Changing a minibinder, step by step

The target is a helix-turn-helix domain-containing protein from Microbulbifer.

Target sequence: MSHALNSGLNPTICRRLLIAYLIERLPRPNNPALEEATGWPRRTIQDVIAKGLPGHGTLVEFVQQGVRNNDGYYEMKDWGSIDRKWVQENLAAIIEELQVAPELIPAPQ

Starting binder: QEEEYYTRQYFPYYQSVLADDIEEAGEERGLSEEEVERREDEAIAVLERAFEENDEEISDEEFERLYRRALA

A model of the two together, with the target as the first chain:
């Protein structure tokens, strides 16, 4: 089923908004958790975090919790120019644009 | 607009993702835990040196080249 863009939402922007939302909302936002929630390859998620989000002034850190190179999680430090409330209020439209599984995305609290 | 290069500022992200990929590939190949750790350490060191030698930024092309080599 093909979706014509009808909202003006840019898919590249939507990916950034969804990842920012998930990093704040998931209890332990590591690579496997983000992959499970989105269905995206971890390299795609890496680029959203490392190349996409900084352009919005958004600050994310990877907090390592052990000696293993991948033992840790992402932590949202600053939303920058992204309006957190707008993302929460428009989450359904973001999910629809991206065609991710809505049952895997935690609801706003 | 996405940048066409990677910067060393986000090296912990690259380190985490590369380690996950190397561990997954090692599992598929039946490699020992010791060999996987050696491959991780080597690949991370190679990638870190690439940033050092290129003034803290490397192109998408070079990053992908090093990444493919690490998983070969």

All structures and binding changes here are computed predictions, not measurements.

Step 1. The starting binder is the first reference. Its Gln15 hydrogen-bonds to target Asn69, and its Val17 rests against target Arg42 and Gln46. Does changing Gln15 to Glu and Val17 to Gly gain or lose affinity?

Result: Predicted affinity falls sharply, and no reliable bound structure emerges. Glycine may weaken both the packing and the binder's first helix, but neither change is isolated.

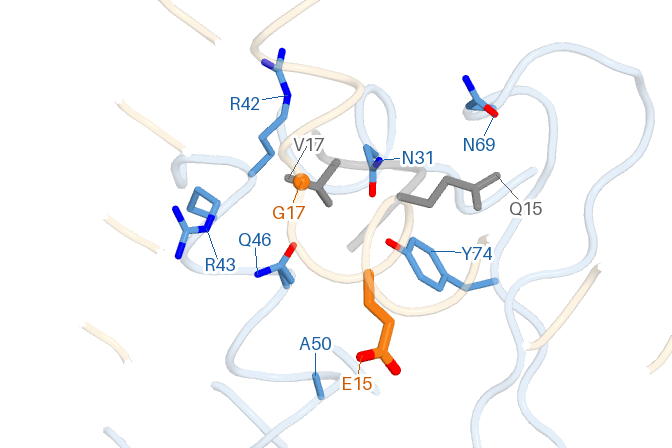
Gln15 to Glu and Val17 to Gly, overlaid on the reference pose near target Arg42, Gln46 and Asn69, with old side chains gray, new ones orange and target residues blue. The close-ups each come from a single predicted structure, whose polar contacts are dashed; only those that persist from model to model count as bonds in the text.

Step 2. Binder loop residue Tyr10 lies against target Ala50 and Pro54. Is Tyr10 to Glu better, worse or a tie?

Result: Far worse in the prediction. Glu10 forms a salt bridge with target Lys51, which apparently cannot replace a ring covering a nonpolar patch.

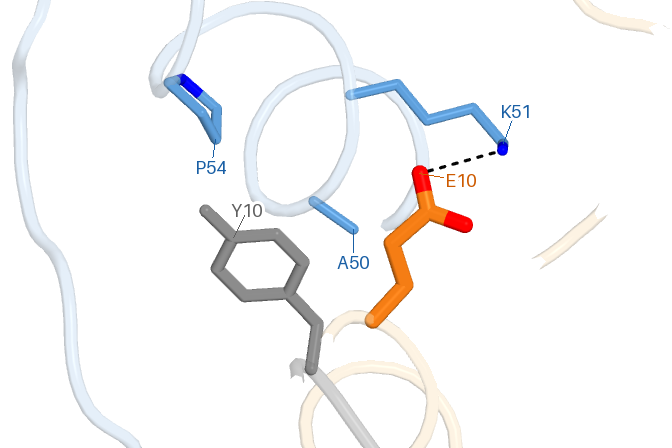
Tyr10 to Glu, with target Ala50, Lys51 and Pro54.

Step 3. Tyr14, in the binder's first helix, contacts target Gln46 and Ala50. Does Tyr14 to Ser improve affinity?

Result: No, predicted affinity drops. Ser14 hydrogen-bonds to target Gln46 but no longer reaches Ala50, suggesting that the ring's coverage matters.

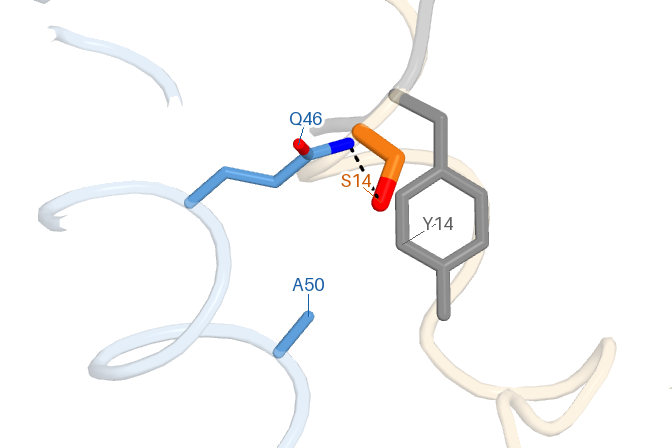
Tyr14 to Ser, with target Gln46 and Ala50.

Step 4. Binder Tyr14 covers target Gln46 and Ala50, while Phe63, in the binder's third helix, meets target Arg43. Do Tyr14 to Ser and Phe63 to Leu together gain or lose affinity?

Result: They lose heavily in the model. Ser14 only grazes target Gln46, and Leu63 makes no lasting contact. Losing a second ring probably compounds the damage.

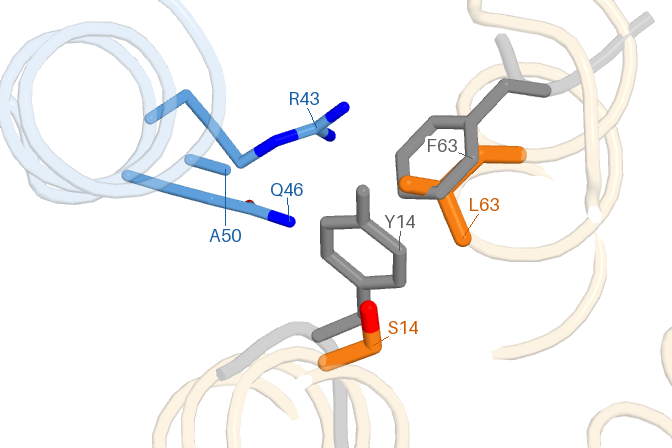
Tyr14 to Ser and Phe63 to Leu, with target Arg43, Gln46 and Ala50.

Step 5. Binder loop residue Glu4 only brushes target Lys51. How does Glu4 to Val compare with the reference?

Result: It is predicted to be far worse, with no dependable placement on the target. So faint an original contact does not explain the loss.

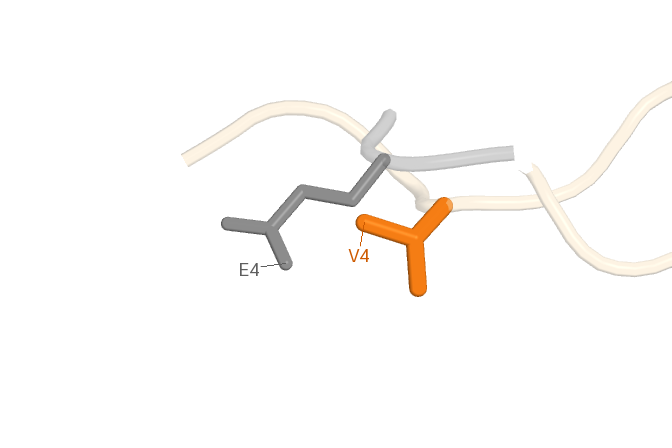
Glu4 to Val, with no target residue close enough to draw.

Step 6. In the binder's first helix, Asp20 hydrogen-bonds to target Asn31 and Asn70, while Glu23 pairs with target Arg68 and hydrogen-bonds to Asn70. Do Asp20 to Leu and Glu23 to Gly improve affinity?

Result: No, computed affinity drops steeply. Leu20 lies against target Asn31, Arg42 and Asn70, but Gly23 loses contact. The missing salt bridge and a looser helix are plausible causes, though this step cannot separate the changes.

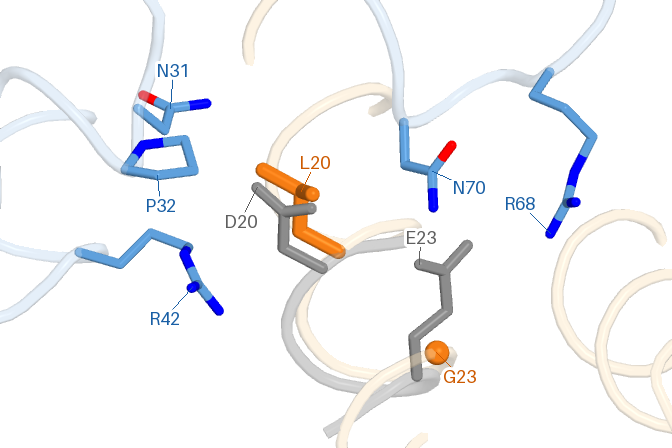
Asp20 to Leu and Glu23 to Gly, with target Asn31, Arg42, Arg68 and Asn70.

Step 7. Binder Gln15 touches and hydrogen-bonds to target Asn69. Does Gln15 to Asn gain or lose affinity?

Result: It loses predicted affinity. Asn15 touches target Asn69 without the hydrogen bond, and binder Ala19 and Glu40 lose their contacts there. The shorter side chain may fit this target loop less well.

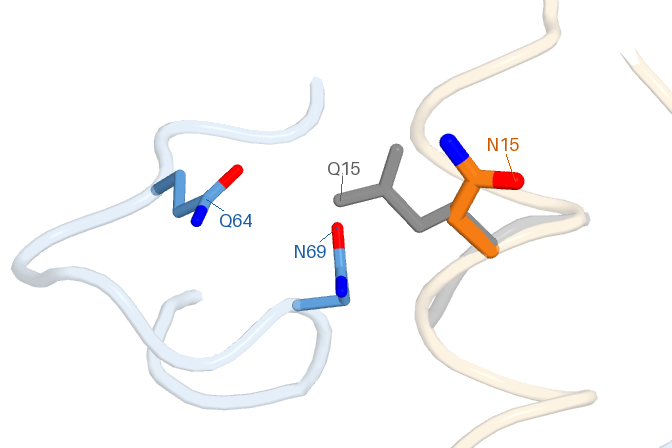
Gln15 to Asn, with target Gln64 and Asn69.

Step 8. Binder loop residue Glu2 grazes target Arg16, and binder Gln15 bonds to target Asn69. Is Glu2 to Pro with Gln15 to Lys better, worse or a tie?

Result: A predicted tie, so the reference stays. Pro2 has no lasting contact, and Lys15 touches target Asn69 without a hydrogen bond. Length may matter more than that bond, unless the proline offsets a loss.

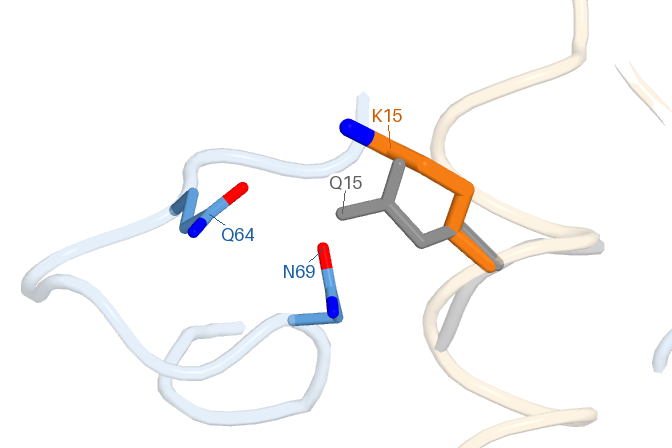
Gln15 to Lys, with target Gln64 and Asn69.

Step 9. Binder Glu23 engages target Arg68 and Asn70, and Asp60, in the binder's third helix, pairs with target Lys51. Do Glu23 to Asp and Asp60 to Glu improve affinity?

Result: No, modelled affinity drops. Asp23 keeps both partners, whereas Glu60 loses its salt bridge. This suggests that placement matters as well as charge, although either change could be responsible.

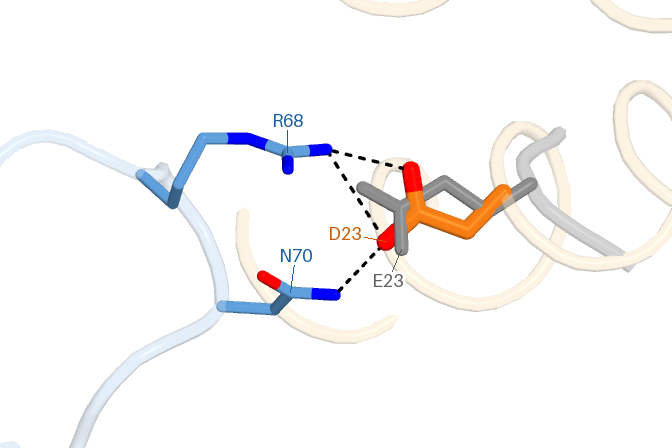
Glu23 to Asp, with target Arg68 and Asn70.

Step 10. Glu40, in the binder's second helix, hydrogen-bonds to target Asn69. Does Glu40 to Asp gain or lose affinity?

Result: The predicted loss is large. The bond survives, but binder Ile44 parts from target Asn69 and binder Phe63 from target Arg43. Perhaps the binder shifts to let the shorter side chain reach.

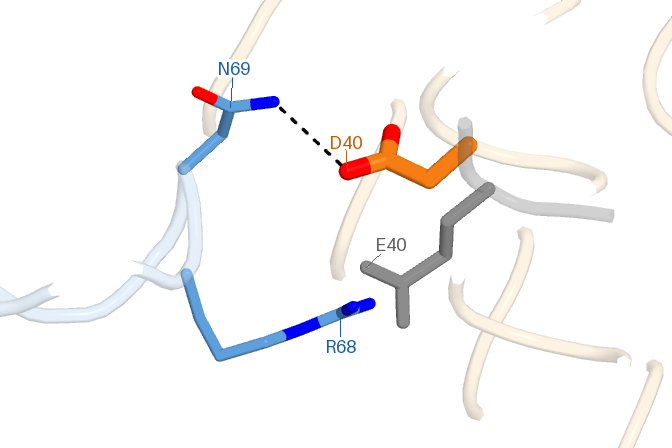
Glu40 to Asp, with target Arg68 and Asn69.

Step 11. Ile44, in the same binder helix, rests on target Asn69. Is Ile44 to Lys better, worse or a tie?

Result: Worse, as computed. Lys44 scarcely reaches target Asn69, and binder Gln15 loses its hydrogen bond there. A branched nonpolar side chain probably supports this loop better than a flexible charged one.

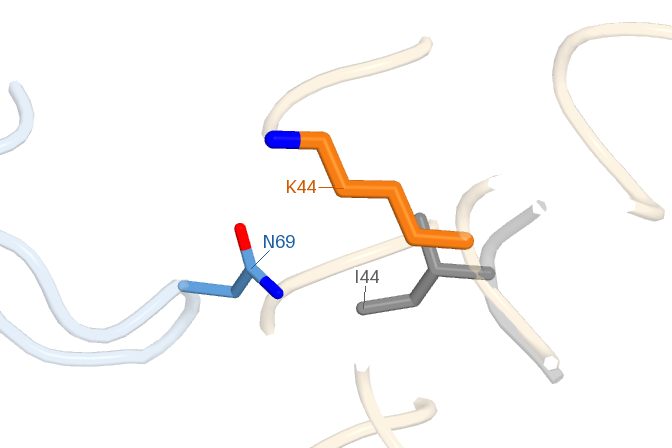
Ile44 to Lys, with target Asn69.

Step 12. Tyr13, early in the binder's first helix, nestles among target Ile49, Ala50, Val60, Glu61, Phe62 and Tyr74, hydrogen-bonding to the Val60 backbone. Does Tyr13 to Pro improve affinity?

Result: No, predicted affinity drops. Pro13 touches only target Ile49, and binder Asp21, Glu40 and Phe63 also lose contacts. Proline's constrained backbone may reposition the helix, so the missing ring need not be the cause.

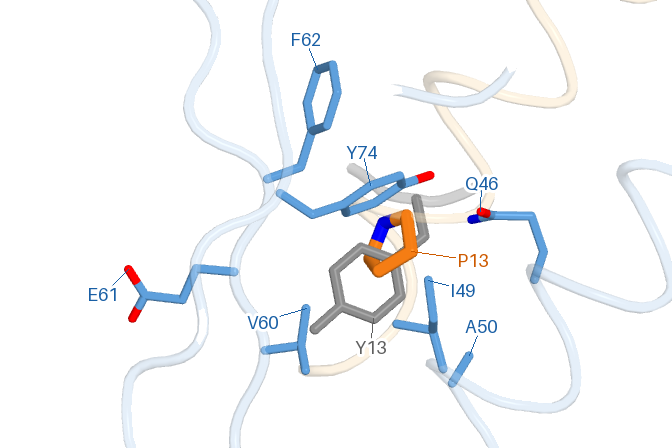
Tyr13 to Pro, with target Ile49, Val60, Phe62 and Tyr74.

Step 13. Binder Asp20 hydrogen-bonds to target Asn31 and Asn70, touches Arg42 and sits near the target's negatively charged Glu35. Does Asp20 to Leu alone gain or lose affinity?

Result: It gains predicted affinity and becomes the reference. Leu20 gives up the hydrogen bonds but fits against target Asn31, Arg42 and Asn70. Nonpolar packing and relief of charge repulsion are likely reasons. This also points to Glu23 to Gly as the costly change in step 6.

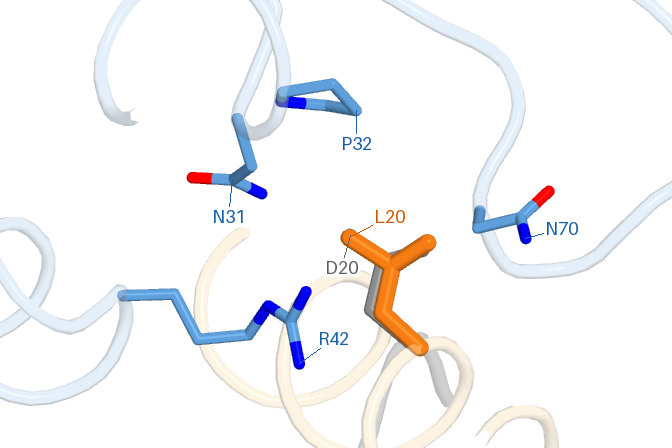
Asp20 to Leu, with target Asn31, Pro32, Arg42 and Asn70.

Step 14. Glu37, in the binder's second helix, has no regular target partner. Against the new reference, is Glu37 to Gln better, worse or a tie?

Result: About a tie in the model, and the change is not kept. Gln37 only skims target Asn69, probably too lightly to matter.

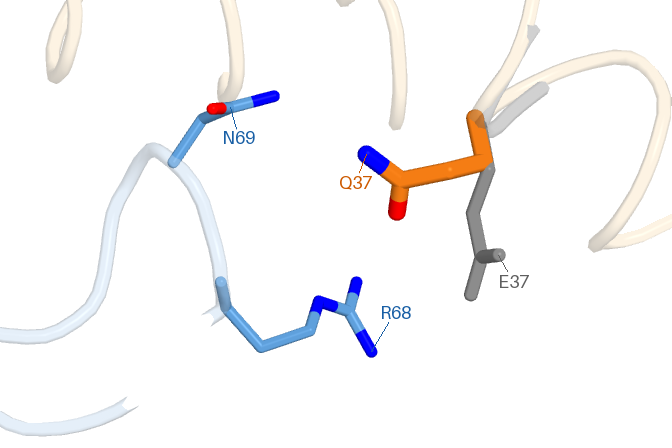
Glu37 to Gln, with target Arg68 and Asn69.

Step 15. Glu64, in the binder's third helix, forms a salt bridge with target Arg43. Does Glu64 to Asp improve affinity?

Result: No, predicted affinity is about steady, and the reference stays. Asp64 keeps the bridge, so either acid seems to serve.

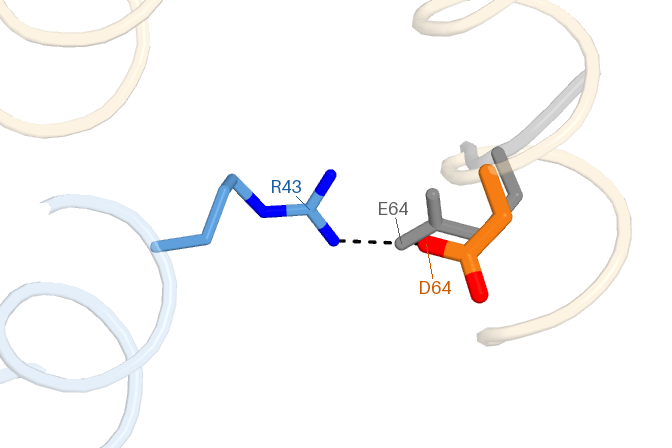
Glu64 to Asp, with target Arg43.

Step 16. In the binder's first helix, Ser16 hydrogen-bonds to target Asn31 and touches Phe62, while binder Glu23 holds target Arg68 and Asn70. Do Ser16 to His and Glu23 to Tyr gain or lose affinity?

Result: They lose a great deal of computed affinity. His16 still touches target Phe62 but bonds to Tyr74 instead, and Tyr23 hardly meets target Arg68 or Asn70. Losing that salt bridge again is a plausible cause, but histidine may contribute.

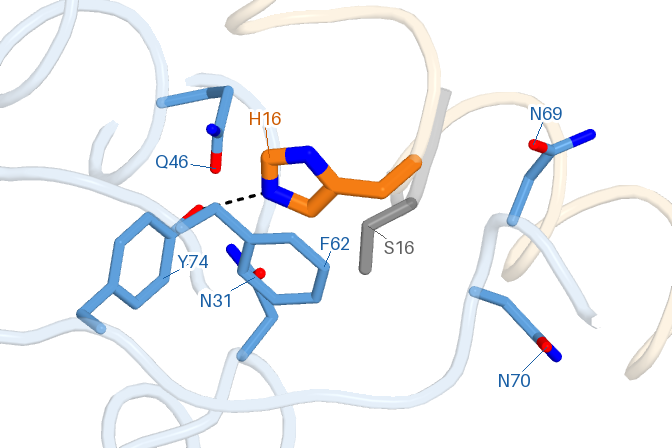
Ser16 to His, with target Asn31, Phe62 and Tyr74.

Step 17. Binder Glu40 bonds to target Asn69, and Tyr67, in the binder's third helix, leans on target Arg43. How does Glu40 to Lys with Tyr67 to Phe compare with the reference?

Result: Far worse in the prediction, with no trustworthy bound arrangement. A positive charge near target Arg68 may be unfavorable, though the lost tyrosine hydroxyl could also matter.

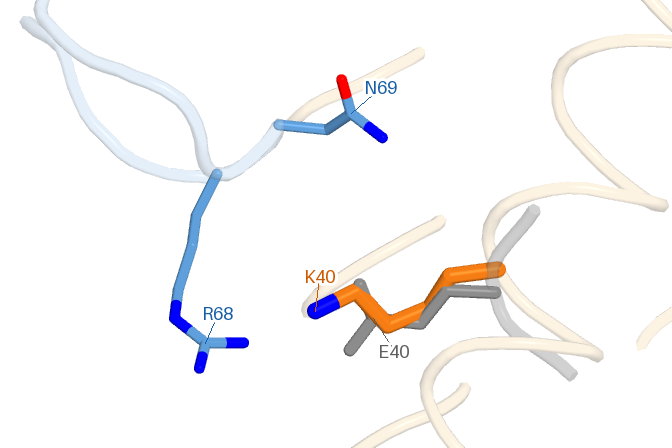
Glu40 to Lys, with target Arg68 and Asn69.

Step 18. Binder strand residue Tyr5 brushes target Lys51, and binder Tyr13 contacts target Ile49, Ala50, Glu61, Phe62, Tyr74 and the Val60 backbone. Do Tyr5 to Met and Tyr13 to Val improve affinity?

Result: Yes, predicted affinity improves, and both changes enter the reference. Met5 still only brushes target Lys51, while Val13 sits against target Gln46 and Tyr74. The sparser contacts do not explain the gain, and neither change can be credited alone.

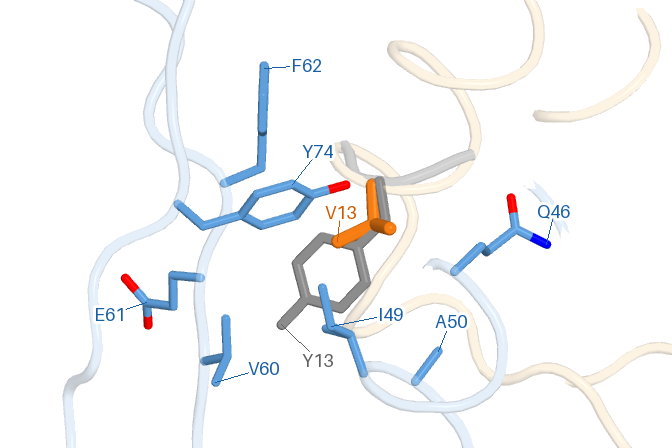
Tyr13 to Val, with target Gln46, Ile49, Phe62 and Tyr74.

The best design carries Tyr5 to Met, Tyr13 to Val and Asp20 to Leu. It is predicted to bind far better than the starting binder, with a confidently modelled interface.

Final binder: QEEEMYTRQYFPVYQSVLALDIEEAGEERGLSEEEVERREDEAIAVLERAFEENDEEISDEEFERLYRRALA

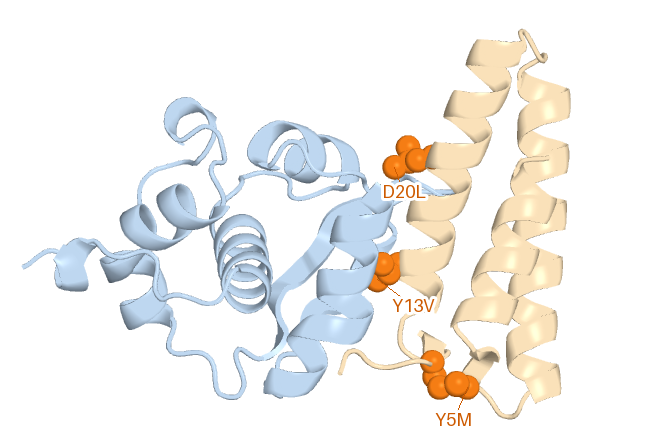
The final complex, with the target pale blue, the binder pale orange and the changed side chains as orange spheres.

Against this target, the predictions favor a binder with aromatic rings at positions 10 and 14, covering the surface around target Ala50. They favor leucine over aspartate at binder position 20, near target Glu35, and valine at 13 when paired with methionine at 5. The target loop from Arg68 to Asn70 appears best held by the binder's glutamates at 23 and 40, nonpolar Ile44 and a long polar side chain at 15.

Binder acids meet the target's other positive charges in the model: Asp21 and Glu24 pair with target Arg42, Asp60 with target Lys51, and either acid at 64 with target Arg43, which binder Phe63 and Tyr67 also contact.

The predictions disfavor glycine or proline at the tested sites in the binder's first helix, smaller polar replacements for Tyr10 or Tyr14, shorter side chains at 15 or 40, lysine at 44 and valine at 4. They also suggest caution in judging by contacts alone, since both improvements give up hydrogen bonds.